The target was a DUF3231 family protein from Paenibacillaceae, or possibly one domain of it, and the site comprised helical surfaces and an adjoining acidic loop.

Target sequence: MTTVFESVKEIFSQLVDDEPEPPINVGEVMDLWKYILFIDEAKVLEQIARNTTTDTELLNLIEDAIQICNSQTKRIKQLMEELGVPIPALPEDKPKSESSSIPMGVKLTDNEIAVMLAAKLLQSTKECSRSMMEAIRFDLGLMWANFFYEQSKLGAVLKSKMRKRGWIKYPPAYHPPGMPDQ

The starting binder was a 126-residue nanobody: EVQLVESGGGLVQPGGSLRLSCAASGFIFSNSIMSWVRQAPGKGLEWIGRILLLDITNYNPSLKSLVTISRDNSKNTLYLQMNSLRAEDTATYYCARAPLSNARIKGGNLSAYDYWGQGTTVTVSS

A model of the two together, with the target as the first chain:
């Protein structure tokens, strides 16, 4: 059975045509600009979560998320500098602080942190997939596909941990019309 | 500064296996095209294969059944696994890098590669 990623790999292999890349277009530049701002702002929220949780498994996932944000930001900054595109003003990193110092009325629970991370991963994967499909340049399409894969891997790990903790809100099971109750 | 350092070469018996490594530094390894190329004594360069993002691989058709290219992005290391080695596989093996913007260029077009390692020598002999 061919997976979706295996099919994407086959498609990229078929696009080798010895042609130079076209100049970057305004849509591709805007996709870079929007993504770097989004991902770096999301990193700030991940840093807040890092200061908040005492759950070791969640903390490790958050550290992985921050590292992926840093890696993707570094790649986009390099590309924007090469293109002469101004990088947007990015938020400051949150300093480390002790979880025990957070007032209870503003302290996110681990479940709330996980839901926030899931929302970030949904948005980041949507942006990567859209930018991949909109890219005319092959190198940008590959970059967005790789970013999608990295964010999706985090999403898979997060979902697994949320399932173990009972944090997933299950929709009602589908019951086809006319099927007997079991 | 971009650096590529091959290792793992040596003497191996016919029918044997060998894994070569290429340690990379000075660039974003996970967003680059990496390739293996070899040169038998007295012969020209022969492209073996390349690896791109998402571990997309392309191989020289004449070598495809004998080799596997992989990489470990956490170690910035490219690998070449060679199996069922023959005397004609005796060569100096090089790793090479191309920028991702050259992904549409055929892997066997060696002008696409802007940085090369010093090579590691493999000798297949009884």
């Amino acid at each position: 059975m061919t997976t979706v990623f295996e099919s994407v790999k086959e498609i990229f292999s078929q696009l080798v045509d010895d042609e130079p890349e076209p100049p970057i277009n305004v849509g591709e530049v805007m996709d870079l600009w929007k993504y770097i701002l989004f991902i770096d702002e999301a990193k700030v929220l991940e840093q807040i979560a890092r200061n908040t949780t005492t759950d070791t498994e969640l903390l490790n996932l958050i550290e992985d998320a921050i590292q992926i944000c840093n890696s993707q930001t570094k790649r986009i900054k390099q590309l924007m500098e090469e293109l002469g595109v101004p990088i947007p003003a990015l938020p400051e990193d949150k300093p480390k602080s002790e979880s025990s110092s957070i007032p209870m009325g503003v302290k996110l629970t681990d479940n709330e942190i996980a839901v926030m991370l899931a929302a970030k991963l949904l948005q980041s994967t949507k942006e990567c997939s859209r930018s991949m499909m909109e890219a005319i340049r092959f190198d940008l399409g590959l970059m967005w596909a790789n970013f999608f894969y990295e964010q999706s891997k985090l999403g898979a790990v997060l979902k697994s941990k949320m399932r173990k903790r009972g944090w997933i809100k299950y929709p009602p099971a589908y019951h086809p019309p006319g099927m007997p109750d079991q | 500064e971009v650096q590529l350092v091959e290792s793992g070469g040596g003497l191996v018996q016919p029918g044997g296996s060998l894994r070569l490594s290429c340690a990379a530094s000075g660039f974003i390894f996970s967003n680059s095209i990496m390739s293996w190329v070899r040169q038998a004594p007295g012969k020209g360069l022969e492209w073996i294969g390349r690896i791109l993002l998402l571990d997309i691989t392309n191989y020289n058709p004449s070598l495809k059944s004998l080799v596997t290219i992989s990489r470990d992005n956490s170690k910035n290391t490219l690998y070449l696994q060679m199996n069922s080695l023959r005397a004609e596989d005796t060569a100096t093996y090089y790793c090479a890098r191309a920028p991702l913007s050259n992904a549409r260029i055929k892997g066997g077009n060696l002008s696409a590669y802007d940085y090369w390692g010093q090579g590691t020598t493999v000798t297949v002999s009884s």

Residues are numbered sequentially along each chain, not by an antibody scheme. At the start, the binder's CDR1 loop rested on target R75, CDR2 lay against helical target residues including K9, F12, L142 and N146, and CDR3 reached target F138, D139 and the loop from V16 to E21. All structures and binding effects described here were predicted by computation rather than measured in a laboratory.

## Mutant 1: L53F and A103G

L53F enlarged a CDR2 leucine that lay against target L142 and N146, while A103G removed a CDR3 methyl group at the contact with target F138. Binding after these substitutions was predicted to be much weaker, and the starting design remained the parent sequence. No reliable binding pose emerged. Crowding by the ring or added flexibility from glycine could have been responsible.

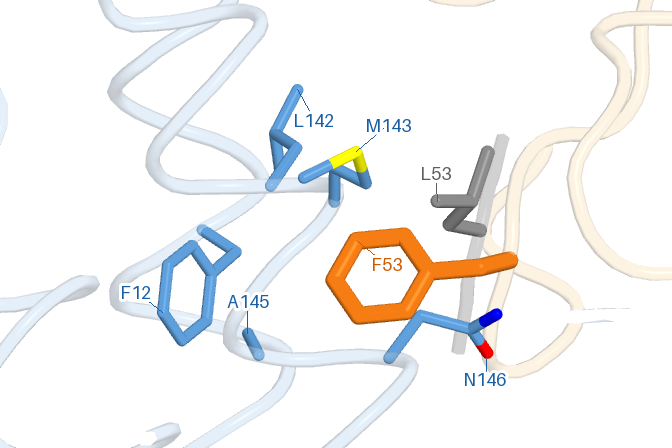
L53F is shown with target F12, L142, M143, A145 and N146, with the old side chain in gray, the new one in orange and target residues in blue. Dashes in these pictures mark polar contacts in a single prediction; the text follows the consensus of the predictions, so the two can differ.

## Mutant 2: A103V

A103V placed a branched side chain where the CDR3 alanine met target F138. This substitution was predicted to strengthen binding to the target, and the mutant became the parent sequence. V103 kept the contact with F138 and also reached target D139, suggesting that a modestly larger nonpolar group filled available space.

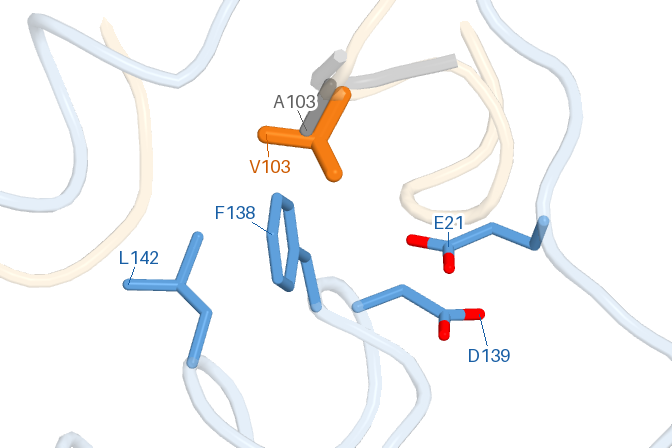
A103V is shown with target E21, F138, D139 and L142.

## Mutant 3: L100F

L100F replaced a CDR3 leucine that rested against target D139. In the prediction, it rendered the binder far less sticky toward the target, and it was discarded. The mutant could not be placed on the target with confidence, possibly because a rigid ring did not fit the space that leucine occupied.

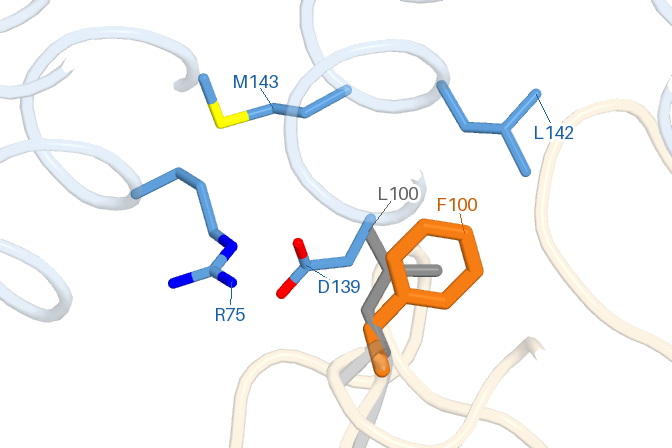
L100F is shown with target R75, D139, L142 and M143.

## Mutant 4: I105R

I105R put a positive charge at a CDR3 position that only grazed target V16 and D18. Predicted binding after I105R was about the same, so the parent sequence was retained. R105 brushed those residues and target P20, while binder L54 gained a contact with target F5. The arginine formed no salt bridge, and probably lay too far toward the edge of the interface to matter.

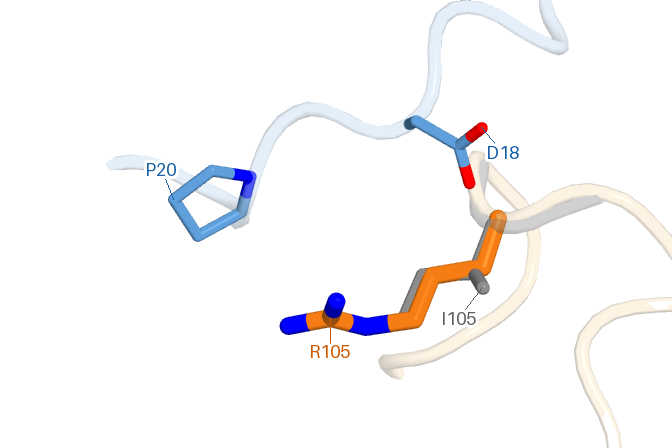
I105R is shown beside target D18 and P20.

## Mutant 5: R104Y and I105H

R104Y and I105H altered neighbouring CDR3 residues. R104 had formed backbone-to-backbone hydrogen bonds with target D17 and D18, salt bridges with D17 and E21, and packing contacts with E19 and F138; I105 had only skimmed target V16 and D18. The pair was predicted to weaken binding greatly and was not kept. No dependable complex was obtained. Loss of the positive charge facing the acidic loop was a plausible cause, although the histidine may have contributed.

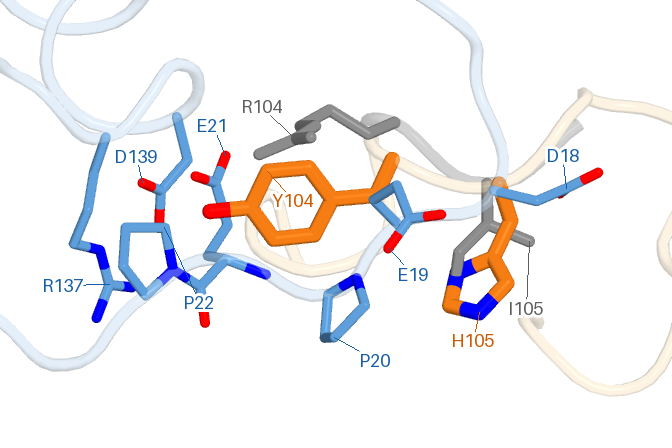
R104Y and I105H are laid onto the parent's pose, near target D18, E19, P20, E21 and D139.

## Mutant 6: R50Y and R104F

R50Y changed a CDR2 arginine in marginal contact with target V16, and R104F replaced the arginine paired with target D17 and E21. Together they left the binder with far lower predicted affinity, and the parent sequence stood. The bound arrangement was uncertain. Phenylalanine cannot form salt bridges, which again suggested a role for R104, but the effect of R50Y was not separated.

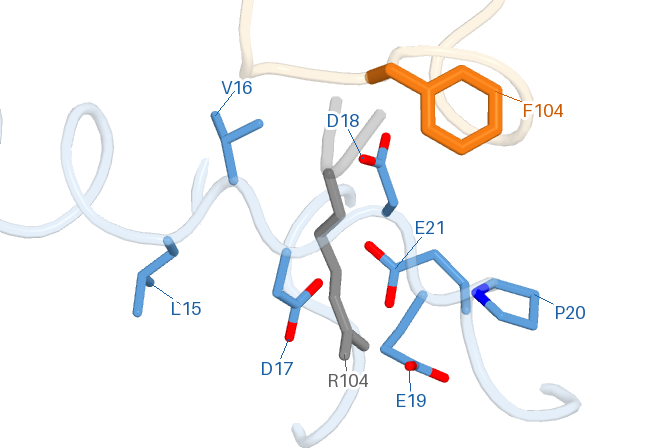
R104F is laid onto the parent's pose beside target residues L15 to E21.

## Mutant 7: S30D and S101R

S30D replaced a CDR1 serine that lightly touched target S71 and N146, and S101R a CDR3 serine at the fringe of target E21, R137 and D139. Binding after these substitutions was predicted to be stronger, and both joined A103V in the parent sequence. D30 lay against target R75 and formed a salt bridge with it, R101 formed one with target E82, and binder L53 gained contact with target M143. Pairing opposite charges probably helped, although neither substitution could be credited alone.

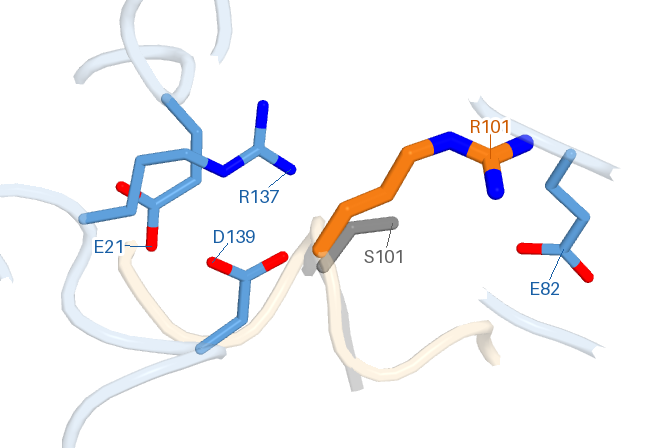
S101R is shown with target E21, E82, R137 and D139.

## Mutant 8: L53F and L54I

L53F and L54I reshaped adjacent CDR2 leucines. L53 had contacted target L142, M143 and N146, while L54 had nestled against target K9, A145, N146 and Y149 and hydrogen-bonded to K9 through its backbone. The substitutions were predicted to weaken binding sharply and were dropped.

F53 retained only target L142, and I54 scarcely reached target N146. Elsewhere, binder R101 gained packing and a backbone hydrogen bond with target E21, and binder I105 settled against target D18. However, binder I56 lost target S13, binder R104 lost target E19, and binder K106 lost its salt bridge to target D18. These scattered changes suggested that the binder had shifted because the new side chains, though still hydrophobic, fitted the helices poorly.

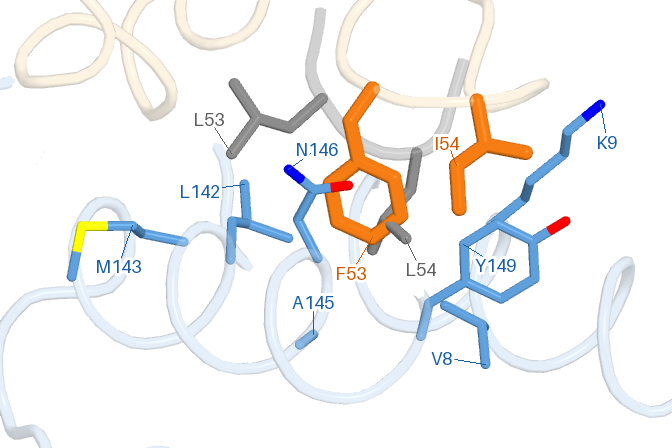
L53F and L54I are shown with target K9, L142, M143, A145, N146 and Y149.

## Mutant 9: V103K and R104K

V103K replaced the valine lying against target F138 and D139, and R104K the arginine bridging target D17 and E21. In the model, the lysines rendered the binder much less sticky, and neither was carried forward. No trustworthy pose was found. Keeping a positive charge at position 104 was not sufficient in this pair: lysine may have lacked arginine's hydrogen-bonding geometry, or a charge at position 103 may have been costly to bury.

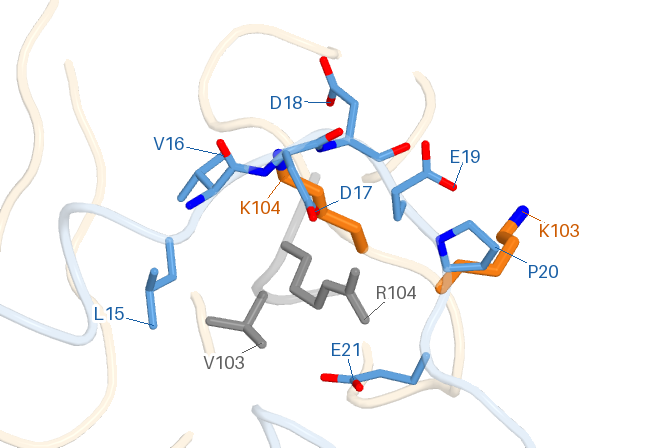
V103K and R104K are laid onto the parent's pose beside target residues L15 to E21.

## Mutant 10: I105R and K106R

I105R, at the glancing contact with target V16 and D18, was combined with K106R. In CDR3, K106 had packed against both residues and held D18 through a backbone hydrogen bond and a salt bridge. Computed binding after the pair was essentially unchanged, and the parent sequence was kept. R105 remained peripheral, while R106 preserved the interactions with target D18 but lost the packing against V16, consistent with a largely conservative exchange.

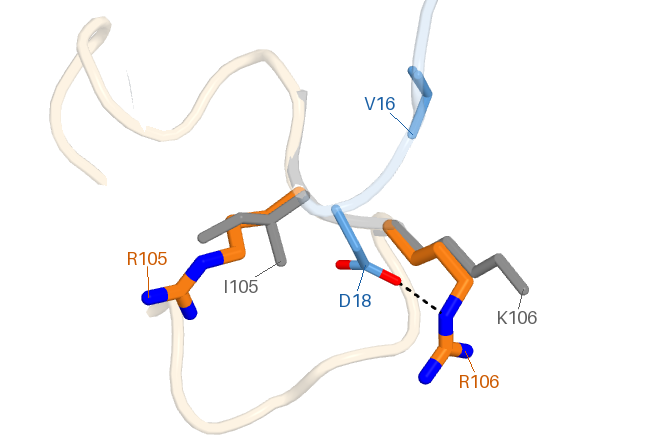
I105R and K106R are shown with target V16 and D18.

## Mutant 11: D30Y and K106W

D30Y replaced the aspartate paired with target R75, and K106W the lysine contacting target V16 and D18. These substitutions were predicted to weaken binding and were not adopted. Y30 hydrogen-bonded to the backbone of target S71, and W106 kept only its backbone hydrogen bond to target D18. The salt bridges at both positions disappeared, but their loss could not be distinguished from a possible cost of the bulky rings.

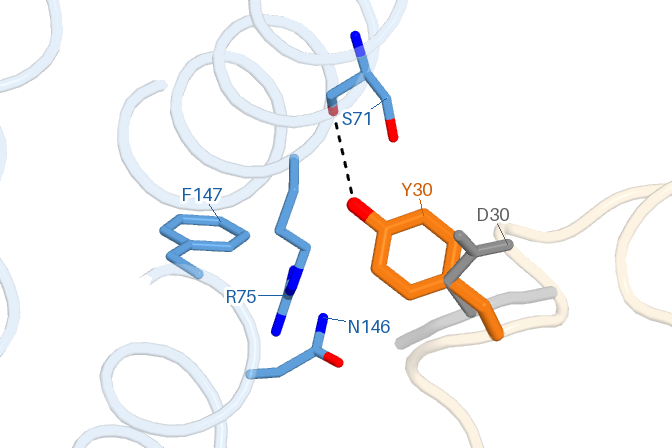
D30Y is shown with target S71, R75, N146 and F147.

## Mutant 12: R104Q

R104Q put a neutral amide in place of the arginine that engaged target D17, D18, E19, E21 and F138. It left the binder with lower predicted affinity, so arginine was retained. Q104 hydrogen-bonded to target D17 and kept the backbone bond with D18 and the contact with F138, but made no salt bridges. Binder K106 also lost its salt bridge to target D18 and binder L53 its contact with target M143, while binder L54 gained target F5. This single substitution showed that R104 itself mattered in the model, probably by pairing with the acidic loop.

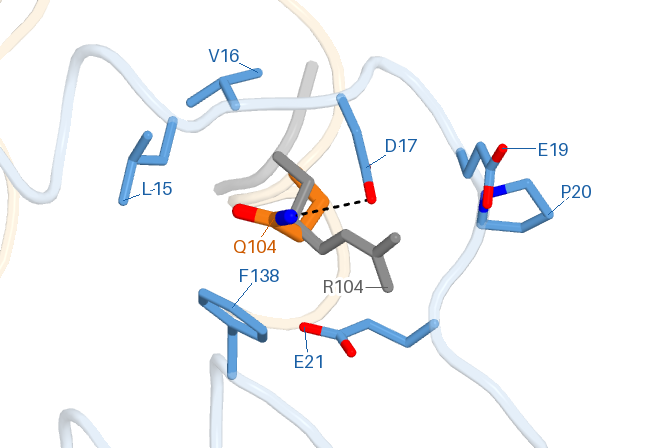
R104Q is shown with target V16, D17, E19, E21 and F138.

## Mutant 13: D55G and K106N

D55G removed a CDR2 side chain with no persistent target contact, and K106N replaced the lysine that lay against target V16 and D18 and formed a salt bridge with the latter. Binding after these substitutions was predicted to be stronger, and both entered the parent sequence. G55 likewise made no lasting contact, and N106 kept only the backbone hydrogen bond to target D18. The contacts did not explain the gain, and neither substitution was tested alone.

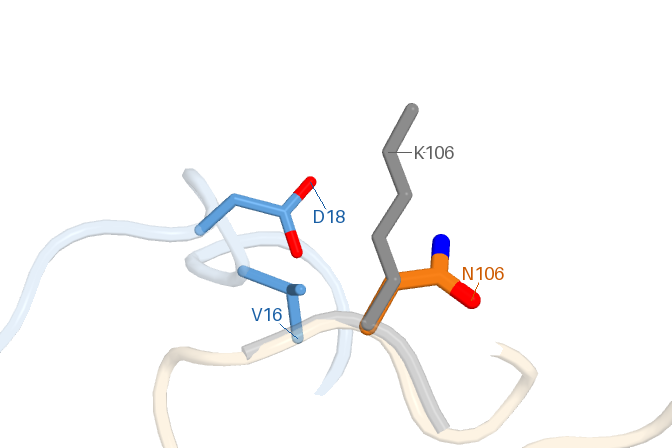
K106N is shown with target V16 and D18.

## Mutant 14: R50Y and L54N

R50Y altered the arginine that grazed target V16, while L54N put a polar residue in place of the leucine seated against target K9, A145, N146 and Y149. The combination was predicted to weaken binding severely and was rejected. Modelling gave no well-defined complex. Loss of nonpolar packing at position 54 was a reasonable explanation, although R50Y had also been present in another strongly disfavored mutant.

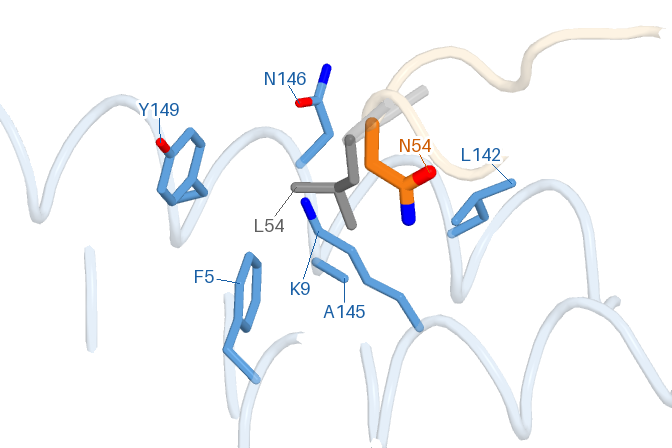
L54N is shown with target F5, K9, L142, A145, N146 and Y149.

## Mutant 15: I28T and L53F

I28T introduced a smaller, more polar residue where CDR1 met target K74, R75 and Q78, and L53F enlarged the leucine against target L142, M143 and N146. The pair rendered the binder far less sticky in the prediction, leaving the parent sequence in place. The new contacts could not be assigned reliably. Every mutant containing L53F had fared much worse than its parent, suggesting a poor fit for the ring, though it always came with another substitution.

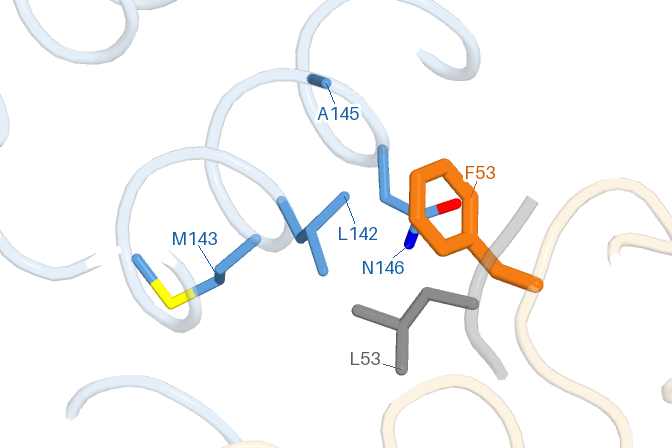
L53F is shown with target L142, M143, A145 and N146.

## Final design and target preferences

The best design was mutant 13, which carried S30D, D55G, S101R, A103V and K106N: EVQLVESGGGLVQPGGSLRLSCAASGFIFDNSIMSWVRQAPGKGLEWIGRILLLGITNYNPSLKSLVTISRDNSKNTLYLQMNSLRAEDTATYYCARAPLRNVRINGGNLSAYDYWGQGTTVTVSS

Its predicted binding was far stronger than that of the starting design, and its interface was modelled with moderate confidence.

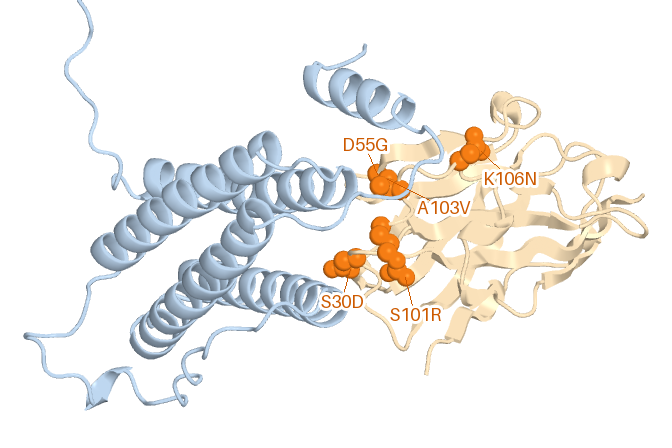
The final complex is shown with the target in pale blue, the binder in pale orange and the side chains that differ from the start as orange spheres.

The predictions favored a binder that combined aliphatic packing on the target's helices with an arginine at its acidic loop. Binder R104 paired with target D17 and E21 and bonded to the loop's backbone. Glutamine alone lowered predicted binding, and double mutants containing tyrosine, phenylalanine or lysine there lowered it greatly. Against target F138 and D139, valine was preferred to alanine at binder position 103, and nearby leucine was strongly preferred to phenylalanine at position 100.

On the helices, binder L52, L53, L54 and I56 covered the surface around target K9, F12, L142, N146 and Y149, while binder I28, D30 and N31 gathered around target R75. The predictions favored keeping leucine at positions 53 and 54 and avoiding a ring at 53 or a beta-branched or polar residue at 54, although this evidence came from double mutants.

Aspartate at binder position 30 and arginine at 101 were favored as a pair, but their salt bridges did not persist in the final model, where D30 hydrogen-bonded to target S71. Binder G55 and N106 were also favored only as a pair. Position 106 kept its backbone hydrogen bond to target D18 with every side chain tried and did not appear to need a charge, while arginine at the peripheral position 105 brought no predicted benefit.